The target was a Sel1 repeat-containing protein from Butyrivibrio.

Target sequence: MDIQKKQKLLDLIDKAGKGSIEAAEEIAMAYFTGSLEGKKNLVKAKKWASYAAKHGSENAADILKKLS

Starting nanobody (VHH) sequence: QVQLVESGGGLVQPGGSLRLSCAASGFTFLSAIFSAMGWFRQAPGQGLEAVAAIKPILGTTYYADSVKGRFTISRDNSKNTLYLQMNSLRAEDTAVYYCAALKRNKGSGSYRVVYWGQGTLVTVSS

Co-folded model of the target and the binder:
């Protein structure tokens, strides 16, 4: 993972820790699609999607449905 | 910055077909940062009408009753492009067609358009 993607991930994690459900959703999608690591990480995608879906994210709920 | 650019409009006879394209930049469909992508249209002297929408993860589609069975929304993630296949065109389909990116409003089930394309004119006339 290059430096720009690593910085983006850290920024998103910081925003999610401050309560941004949109940031948590974006993290989940990045692991689901493989855009961060160049390969999918479905364990992390499911983890972040579970959190975001619990807090009302439609996209995260759809990720969980696709992974079920 | 997000940009949406439509193409494929033109003059077509009733019963004909057109395929509209919407090239997206400033984001990728794979990032799925919007709740849906869609097509809207505005006929002369009329308000905006939602035509079709597609959700990013499951690909669930929505169509206006007036276009069901005739229009198909789709996307190509590798080309970052949204499509509207329009078959069995009628005079009442004459409108400017707009590509749109949508987000769901918090606290309600409603959606809002956050980015619009510039539009492409479709004229259905004999």
């Amino acid at each position: 993972m290059d430096i720009q993607k690593k910085q983006k991930l850290l920024d998103l994690i910081d925003k999610a820790g401050k309560g941004s459900i949109e940031a948590a959703e974006e993290i989940a999608m990045a692991y689901f699609t493989g855009s961060l690591e160049g390969k999918k990480n479905l364990v992390k995608a499911k983890k972040w999607a579970s959190y975001a879906a619990k807090h009302g994210s439609e996209n995260a709920a759809d990720i969980l449905k696709k992974l079920s | 910055q997000v940009q949406l650019v439509e193409s494929g409009g033109g003059l077509v006879q009733p019963g004909g077909s057109l395929r509209l394209s919407c090239a997206a930049s400033g984001f990728t469909f794979l990032s799925a940062i919007f709740s849906a992508m869609g097509w809207f249209r505005q006929a002369p002297g009329q308000g905006l009408e939602a035509v079709a929408a597609i959700k990013p993860i499951l690909g669930t589609t929505y169509y206006a009753d007036s276009v069901k069975g005739r229009f198909t929304i789709s996307r190509d993630n590798s080309k970052n492009t949204l499509y509207l296949q329009m078959n069995s065109l009628r005079a009442e389909d004459t409108a400017v067609y707009y590509c749109a990116a949508l987000k769901r409003n918090k606290g309600s089930g409603s959606y809002r358009v956050v980015y619009w394309g510039q539009g492409t004119l479709v004229t259905v006339s004999s």

All structures and binding effects described here were computed, not measured.

Trial 1 introduced F34Y/P56T/I57Y into the binder, and predicted binding was much weaker. In the starting design, I57 in CDR2 lay against target M29, F32, N59, D62 and I63. Binder P56 only grazed target N59, which was hydrogen-bonded to the backbone of F34 in CDR1. The variant could not be placed reliably on the target. Tyrosine may have been too bulky for the partly hydrophobic patch around I57, but the substitutions were not tested separately. The starting design remained the parent sequence.

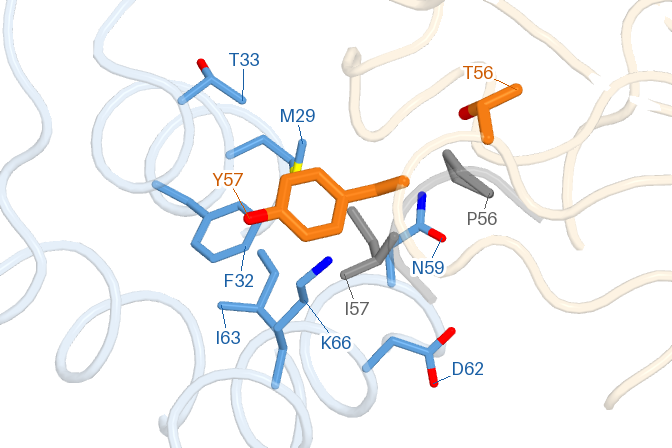
I57Y and P56T laid onto the earlier pose near target M29, F32, N59, D62 and I63, with old side chains gray, new ones orange and target residues blue. The close-ups each come from a single predicted structure, whose polar contacts are dashed; the text follows the consensus of the predictions, so the two can differ.

In trial 2, L58T/N105G/K106Y greatly increased predicted affinity. In CDR3, K106 had lacked a steady partner, whereas Y106 rested against target I21, E22, E25, G56 and S57 and hydrogen-bonded to E25. Neither N105 nor G105 made lasting contact. In CDR2, T58 kept the leucine's contact with target D62 but not with K66. Elsewhere, binder A32 shifted from target M29 to E25 and E26, and binder S35 gained a hydrogen bond to target E58. The tyrosine, with a broad ring and a polar tip, seemed the likeliest contributor, although it was not isolated. This variant became the parent sequence.

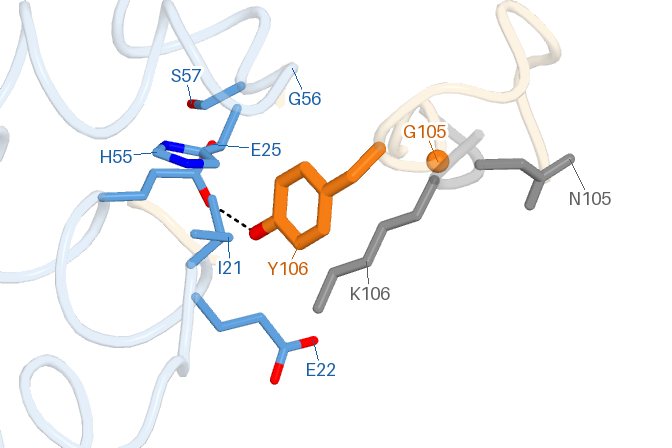
K106Y and N105G near target I21, E22, E25, G56 and S57, with the old binder laid onto the new pose.

Trial 3, S35N in CDR1, left predicted binding about the same. Like serine, asparagine touched target E58 and hydrogen-bonded to it. It added a hydrogen bond to target N59, and binder K55 no longer sat near the like charge of target K65, but these changes brought no clear benefit. Either small polar residue appeared adequate, and S35 was kept.

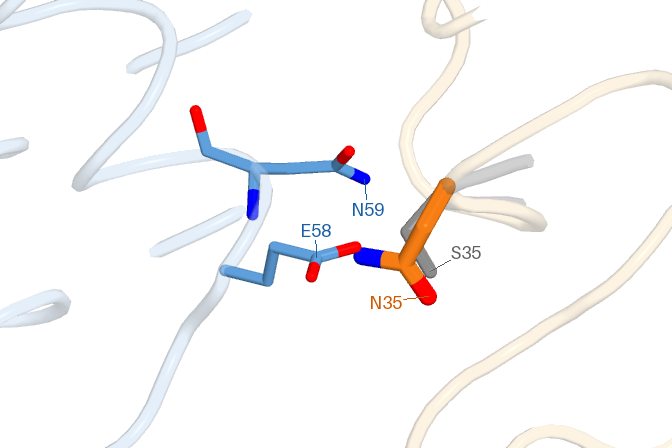
S35N beside target E58 and N59.

A32K, in trial 4, was predicted to weaken binding sharply. This CDR1 alanine had fitted against target E25 and E26, and with lysine no dependable complex emerged. Acidic neighbors might seem to invite a positive charge, but the site probably lacked room for so long a side chain.

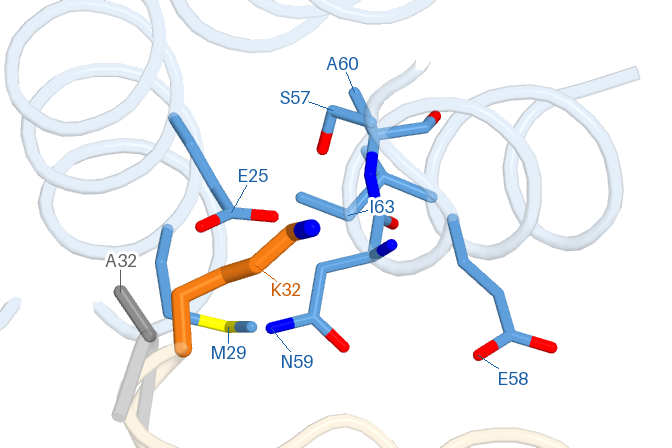
A32K laid onto the earlier pose, near target E25, M29, E58, N59 and I63.

With R104K in trial 5, predicted affinity was essentially unchanged. The CDR3 arginine had leaned on target E58 and formed a salt bridge with it, while lysine kept the contact without the bridge. That bridge therefore seemed dispensable, at least while a long, positive side chain remained. The parent sequence retained R104.

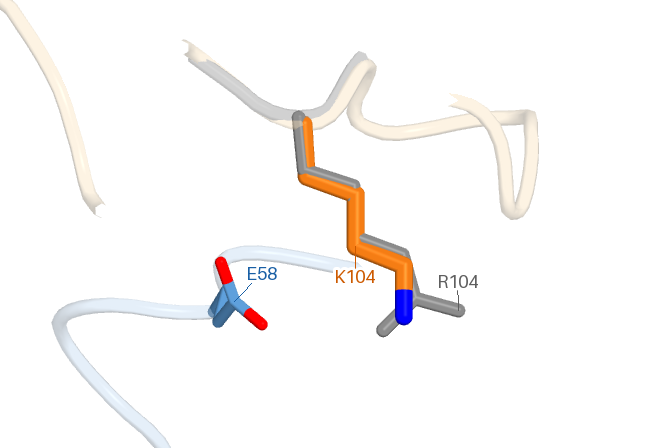
R104K beside target E58.

Trial 6 combined S31M/R104T/Y111S and gave a far poorer predicted binder. In the parent sequence, S31 had only brushed target M29 and N59, while R104 and Y111 held target E58 through a salt bridge and a hydrogen bond, respectively. The variant had no reliable binding geometry. The shorter threonine and serine may have failed to reach E58, although the methionine could also have been responsible.

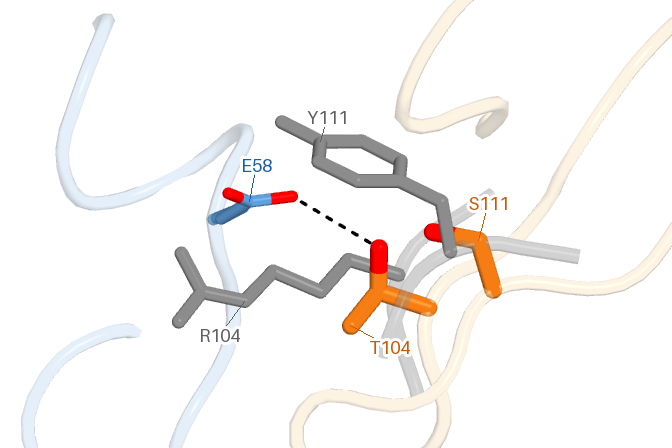
R104T and Y111S beside target E58.

In trial 7, S31K made predicted binding much weaker. The CDR1 serine had made only glancing contact with target M29 and N59, yet the lysine variant could not be positioned with confidence. Those faint contacts did not explain so large an effect. A need for a small residue here would fit both this result and the variant containing S31M.

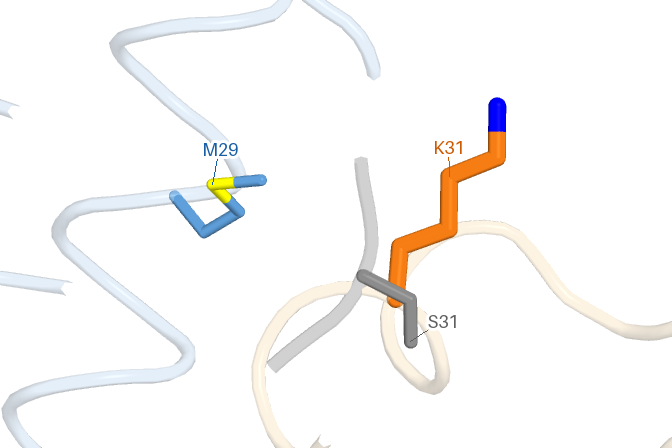
S31K beside target M29.

The K55N variant of trial 8 was expected to be a much weaker binder. K55 in CDR2 had formed salt bridges with target E58 and D62, despite lying close to the positive target K65. With asparagine, the placement of the binder became uncertain. Losing the attraction to the acidic pair probably cost more than any relief from repulsion could repay.

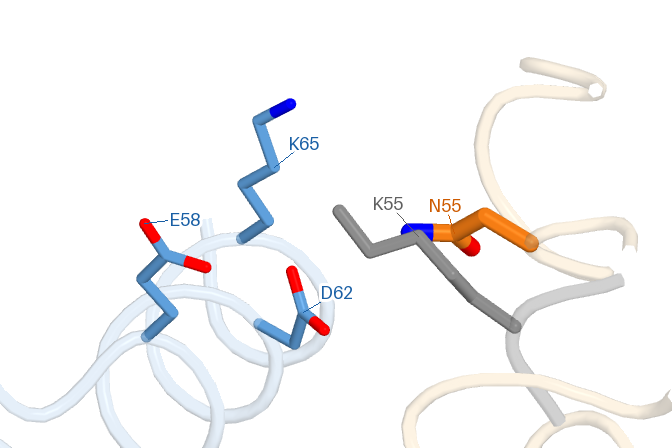
K55N among target E58, D62 and K65.

Trial 9 placed K55R at the same position, and predicted affinity increased. Arginine preserved the salt bridges to target E58 and D62, packed against D62 as well as E58, and no longer made the close approach to target K65. Its broad guanidinium group may have spanned the acidic pair better than the lysine amine did. R55 entered the parent sequence.

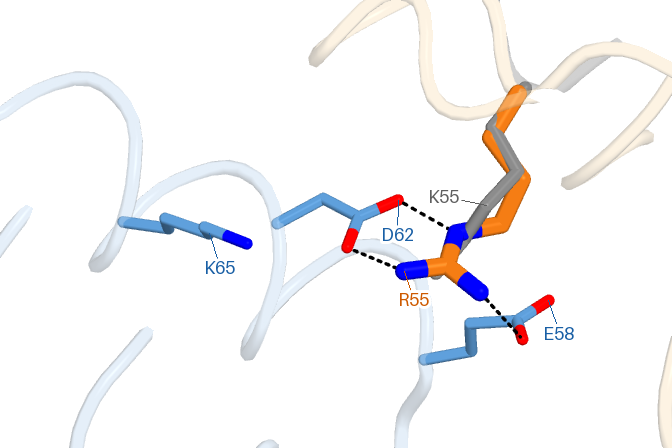
K55R among target E58, D62 and K65.

For R55F/Y106T/G107R in trial 10, predicted binding was far weaker. The substitutions removed the charge that paired with target E58 and D62, took away the ring lying across target I21, E22 and E25, and put a large side chain where glycine had skimmed target G56. No trustworthy arrangement of the complex was found. Any of these changes could have done the damage.

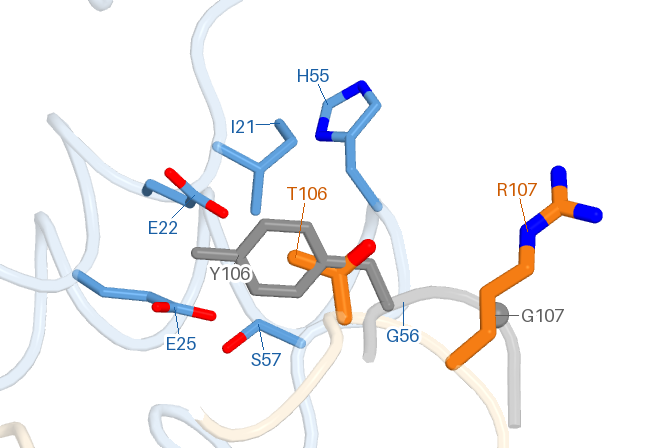
Y106T and G107R near target I21, E22, E25, H55, G56 and S57.

Trial 11, F34V, produced a better predicted binder. This CDR1 position hydrogen-bonded to target N59 through its backbone both before and after, so the contacts did not account for the gain. The smaller, branched valine may have supported the loop's shape more favorably. V34 was carried forward in the parent sequence.

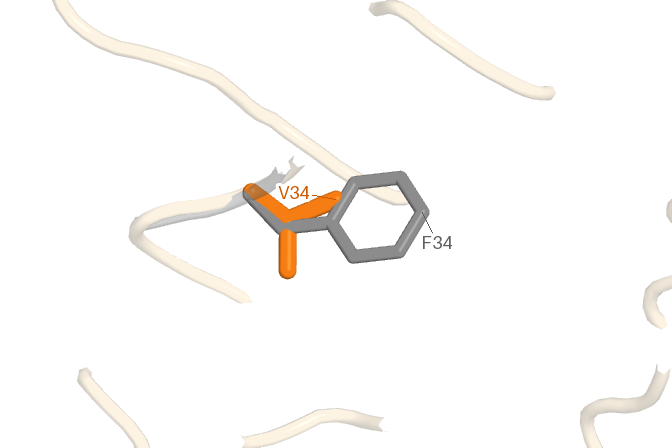
F34V, with no target residue close enough to be drawn.

In trial 12, S35T/R55Y/G107F decreased predicted affinity steeply. In the parent sequence, S35 hydrogen-bonded to target E58, R55 bridged target E58 and D62, and G107 now shared a backbone-to-backbone hydrogen bond with target G56. The variant had no convincing bound position. Loss of the charge at binder position 55 would agree with trials 8 and 10, but phenylalanine may also have crowded the target loop, and an effect of threonine could not be excluded.

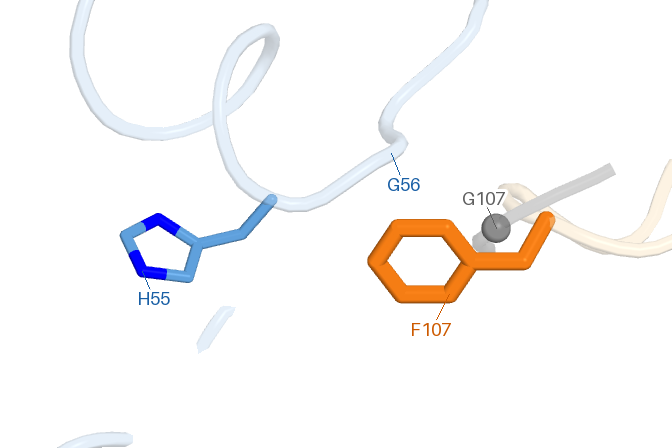
G107F laid onto the earlier pose, beside target H55 and G56.

Y111R, in trial 13, was predicted to weaken binding greatly. The CDR3 tyrosine had packed against target E58 and hydrogen-bonded to it, whereas arginine found no stable partner. The salt bridges from binder K103 to target E25 and from binder R104 to target E58 also disappeared, as did the packing of binder R55 on target D62. Another positive charge evidently could not replace the tyrosine's fit, and may have disturbed the basic residues already there.

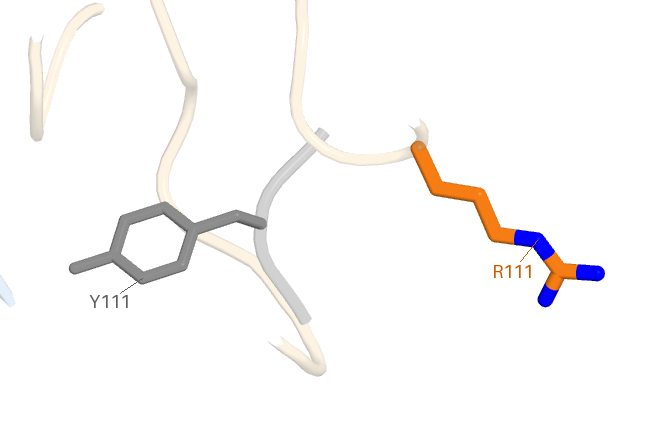
Y111R with the old binder laid onto the new pose and no target residue near enough to be drawn.

Trial 14 tested S35A, a much poorer predicted binder. Without the hydroxyl, the hydrogen bond and packing with target E58 were gone, and alanine scarcely reached target N59. Binder R55 also stopped packing against target E58 and D62, and binder K103 lost its salt bridge to target E25. Together with the tolerated S35N, this suggested that the position needed a side chain able to donate a hydrogen bond.

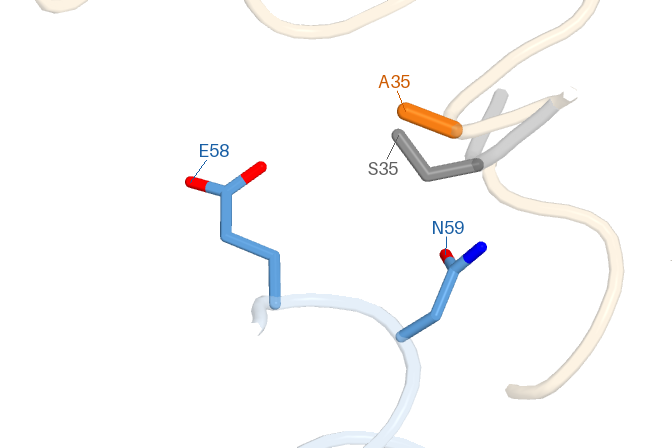
S35A beside target E58 and N59.

With I57L in trial 15, predicted binding was weaker. Leucine touched the same target residues as isoleucine, namely M29, F32, N59, D62 and I63, but binder L30 lost its contact with target T33. Since the side chains differ in branching rather than size, this patch appeared sensitive to shape as well as hydrophobicity. I57 stayed.

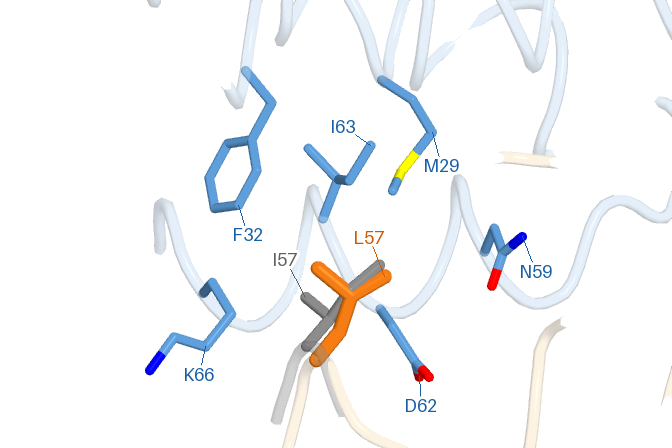
I57L among target M29, F32, N59, D62, I63 and K66.

In trial 16, K103N was expected to give a far weaker binder. The CDR3 lysine had formed a salt bridge with target E25, and the shorter, neutral asparagine made no persistent contact. Binder A32 gained a backbone hydrogen bond to target N59, but binder S35 lost its hydrogen bond to target E58 and binder Y106 its packing on target E25. The lysine may thus have helped to seat the wider interface.

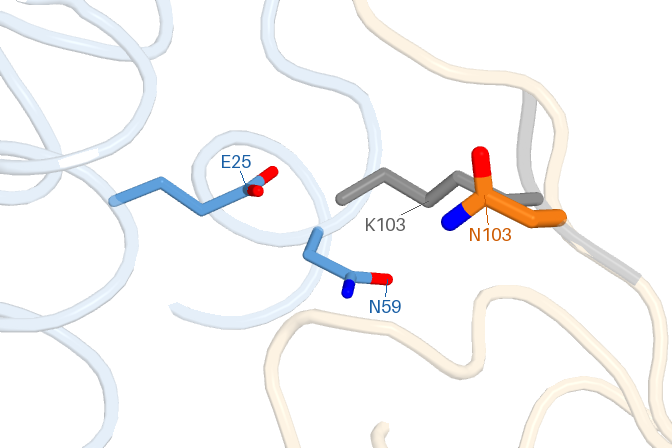
K103N with target E25 and N59.

The best design overall was the parent sequence established in trial 11. It carried F34V/K55R/L58T/N105G/K106Y, had a confidently modelled interface, and was expected to be a much stronger binder than the starting design.

Final sequence: QVQLVESGGGLVQPGGSLRLSCAASGFTFLSAIVSAMGWFRQAPGQGLEAVAAIRPITGTTYYADSVKGRFTISRDNSKNTLYLQMNSLRAEDTAVYYCAALKRGYGSGSYRVVYWGQGTLVTVSS

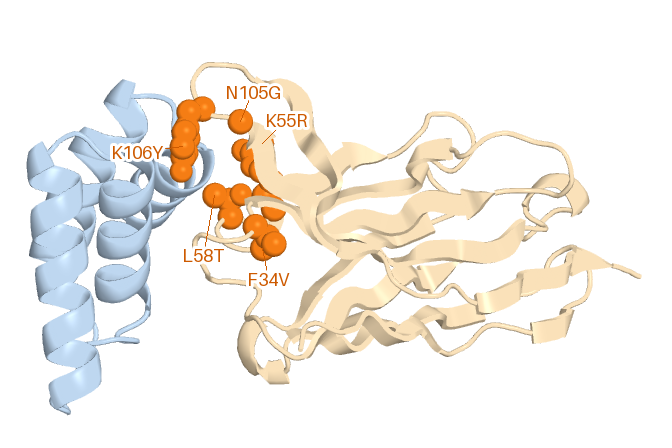
The whole final complex, with the target pale blue, the binder pale orange and side chains that differ from the start as orange spheres.

Overall, the predictions favored a binder that met this acidic surface with precisely placed positive charges: arginine at position 55 for target E58 and D62, lysine at 103 for target E25, and either arginine or lysine at 104. Target E58 was also best served by neutral hydrogen-bond donors, serine or asparagine at binder position 35 and tyrosine at 111. For packing, the predictions favored isoleucine at binder position 57 against target M29, F32 and I63, and tyrosine at 106 across target I21, E22 and E25, although that tyrosine was only ever changed alongside other residues. Valine was preferred to phenylalanine at binder position 34, where the backbone made the contact.

The predictions disfavored neutralizing binder positions 55 or 103, removing the donor at 35, altering the branching at 57, and adding long, basic side chains at 31, 32 or 111. Bulky replacements for binder G107 were also suspect, though seen only in combinations. Positive charge appeared useful only where the side chain had both room and an acidic partner within reach.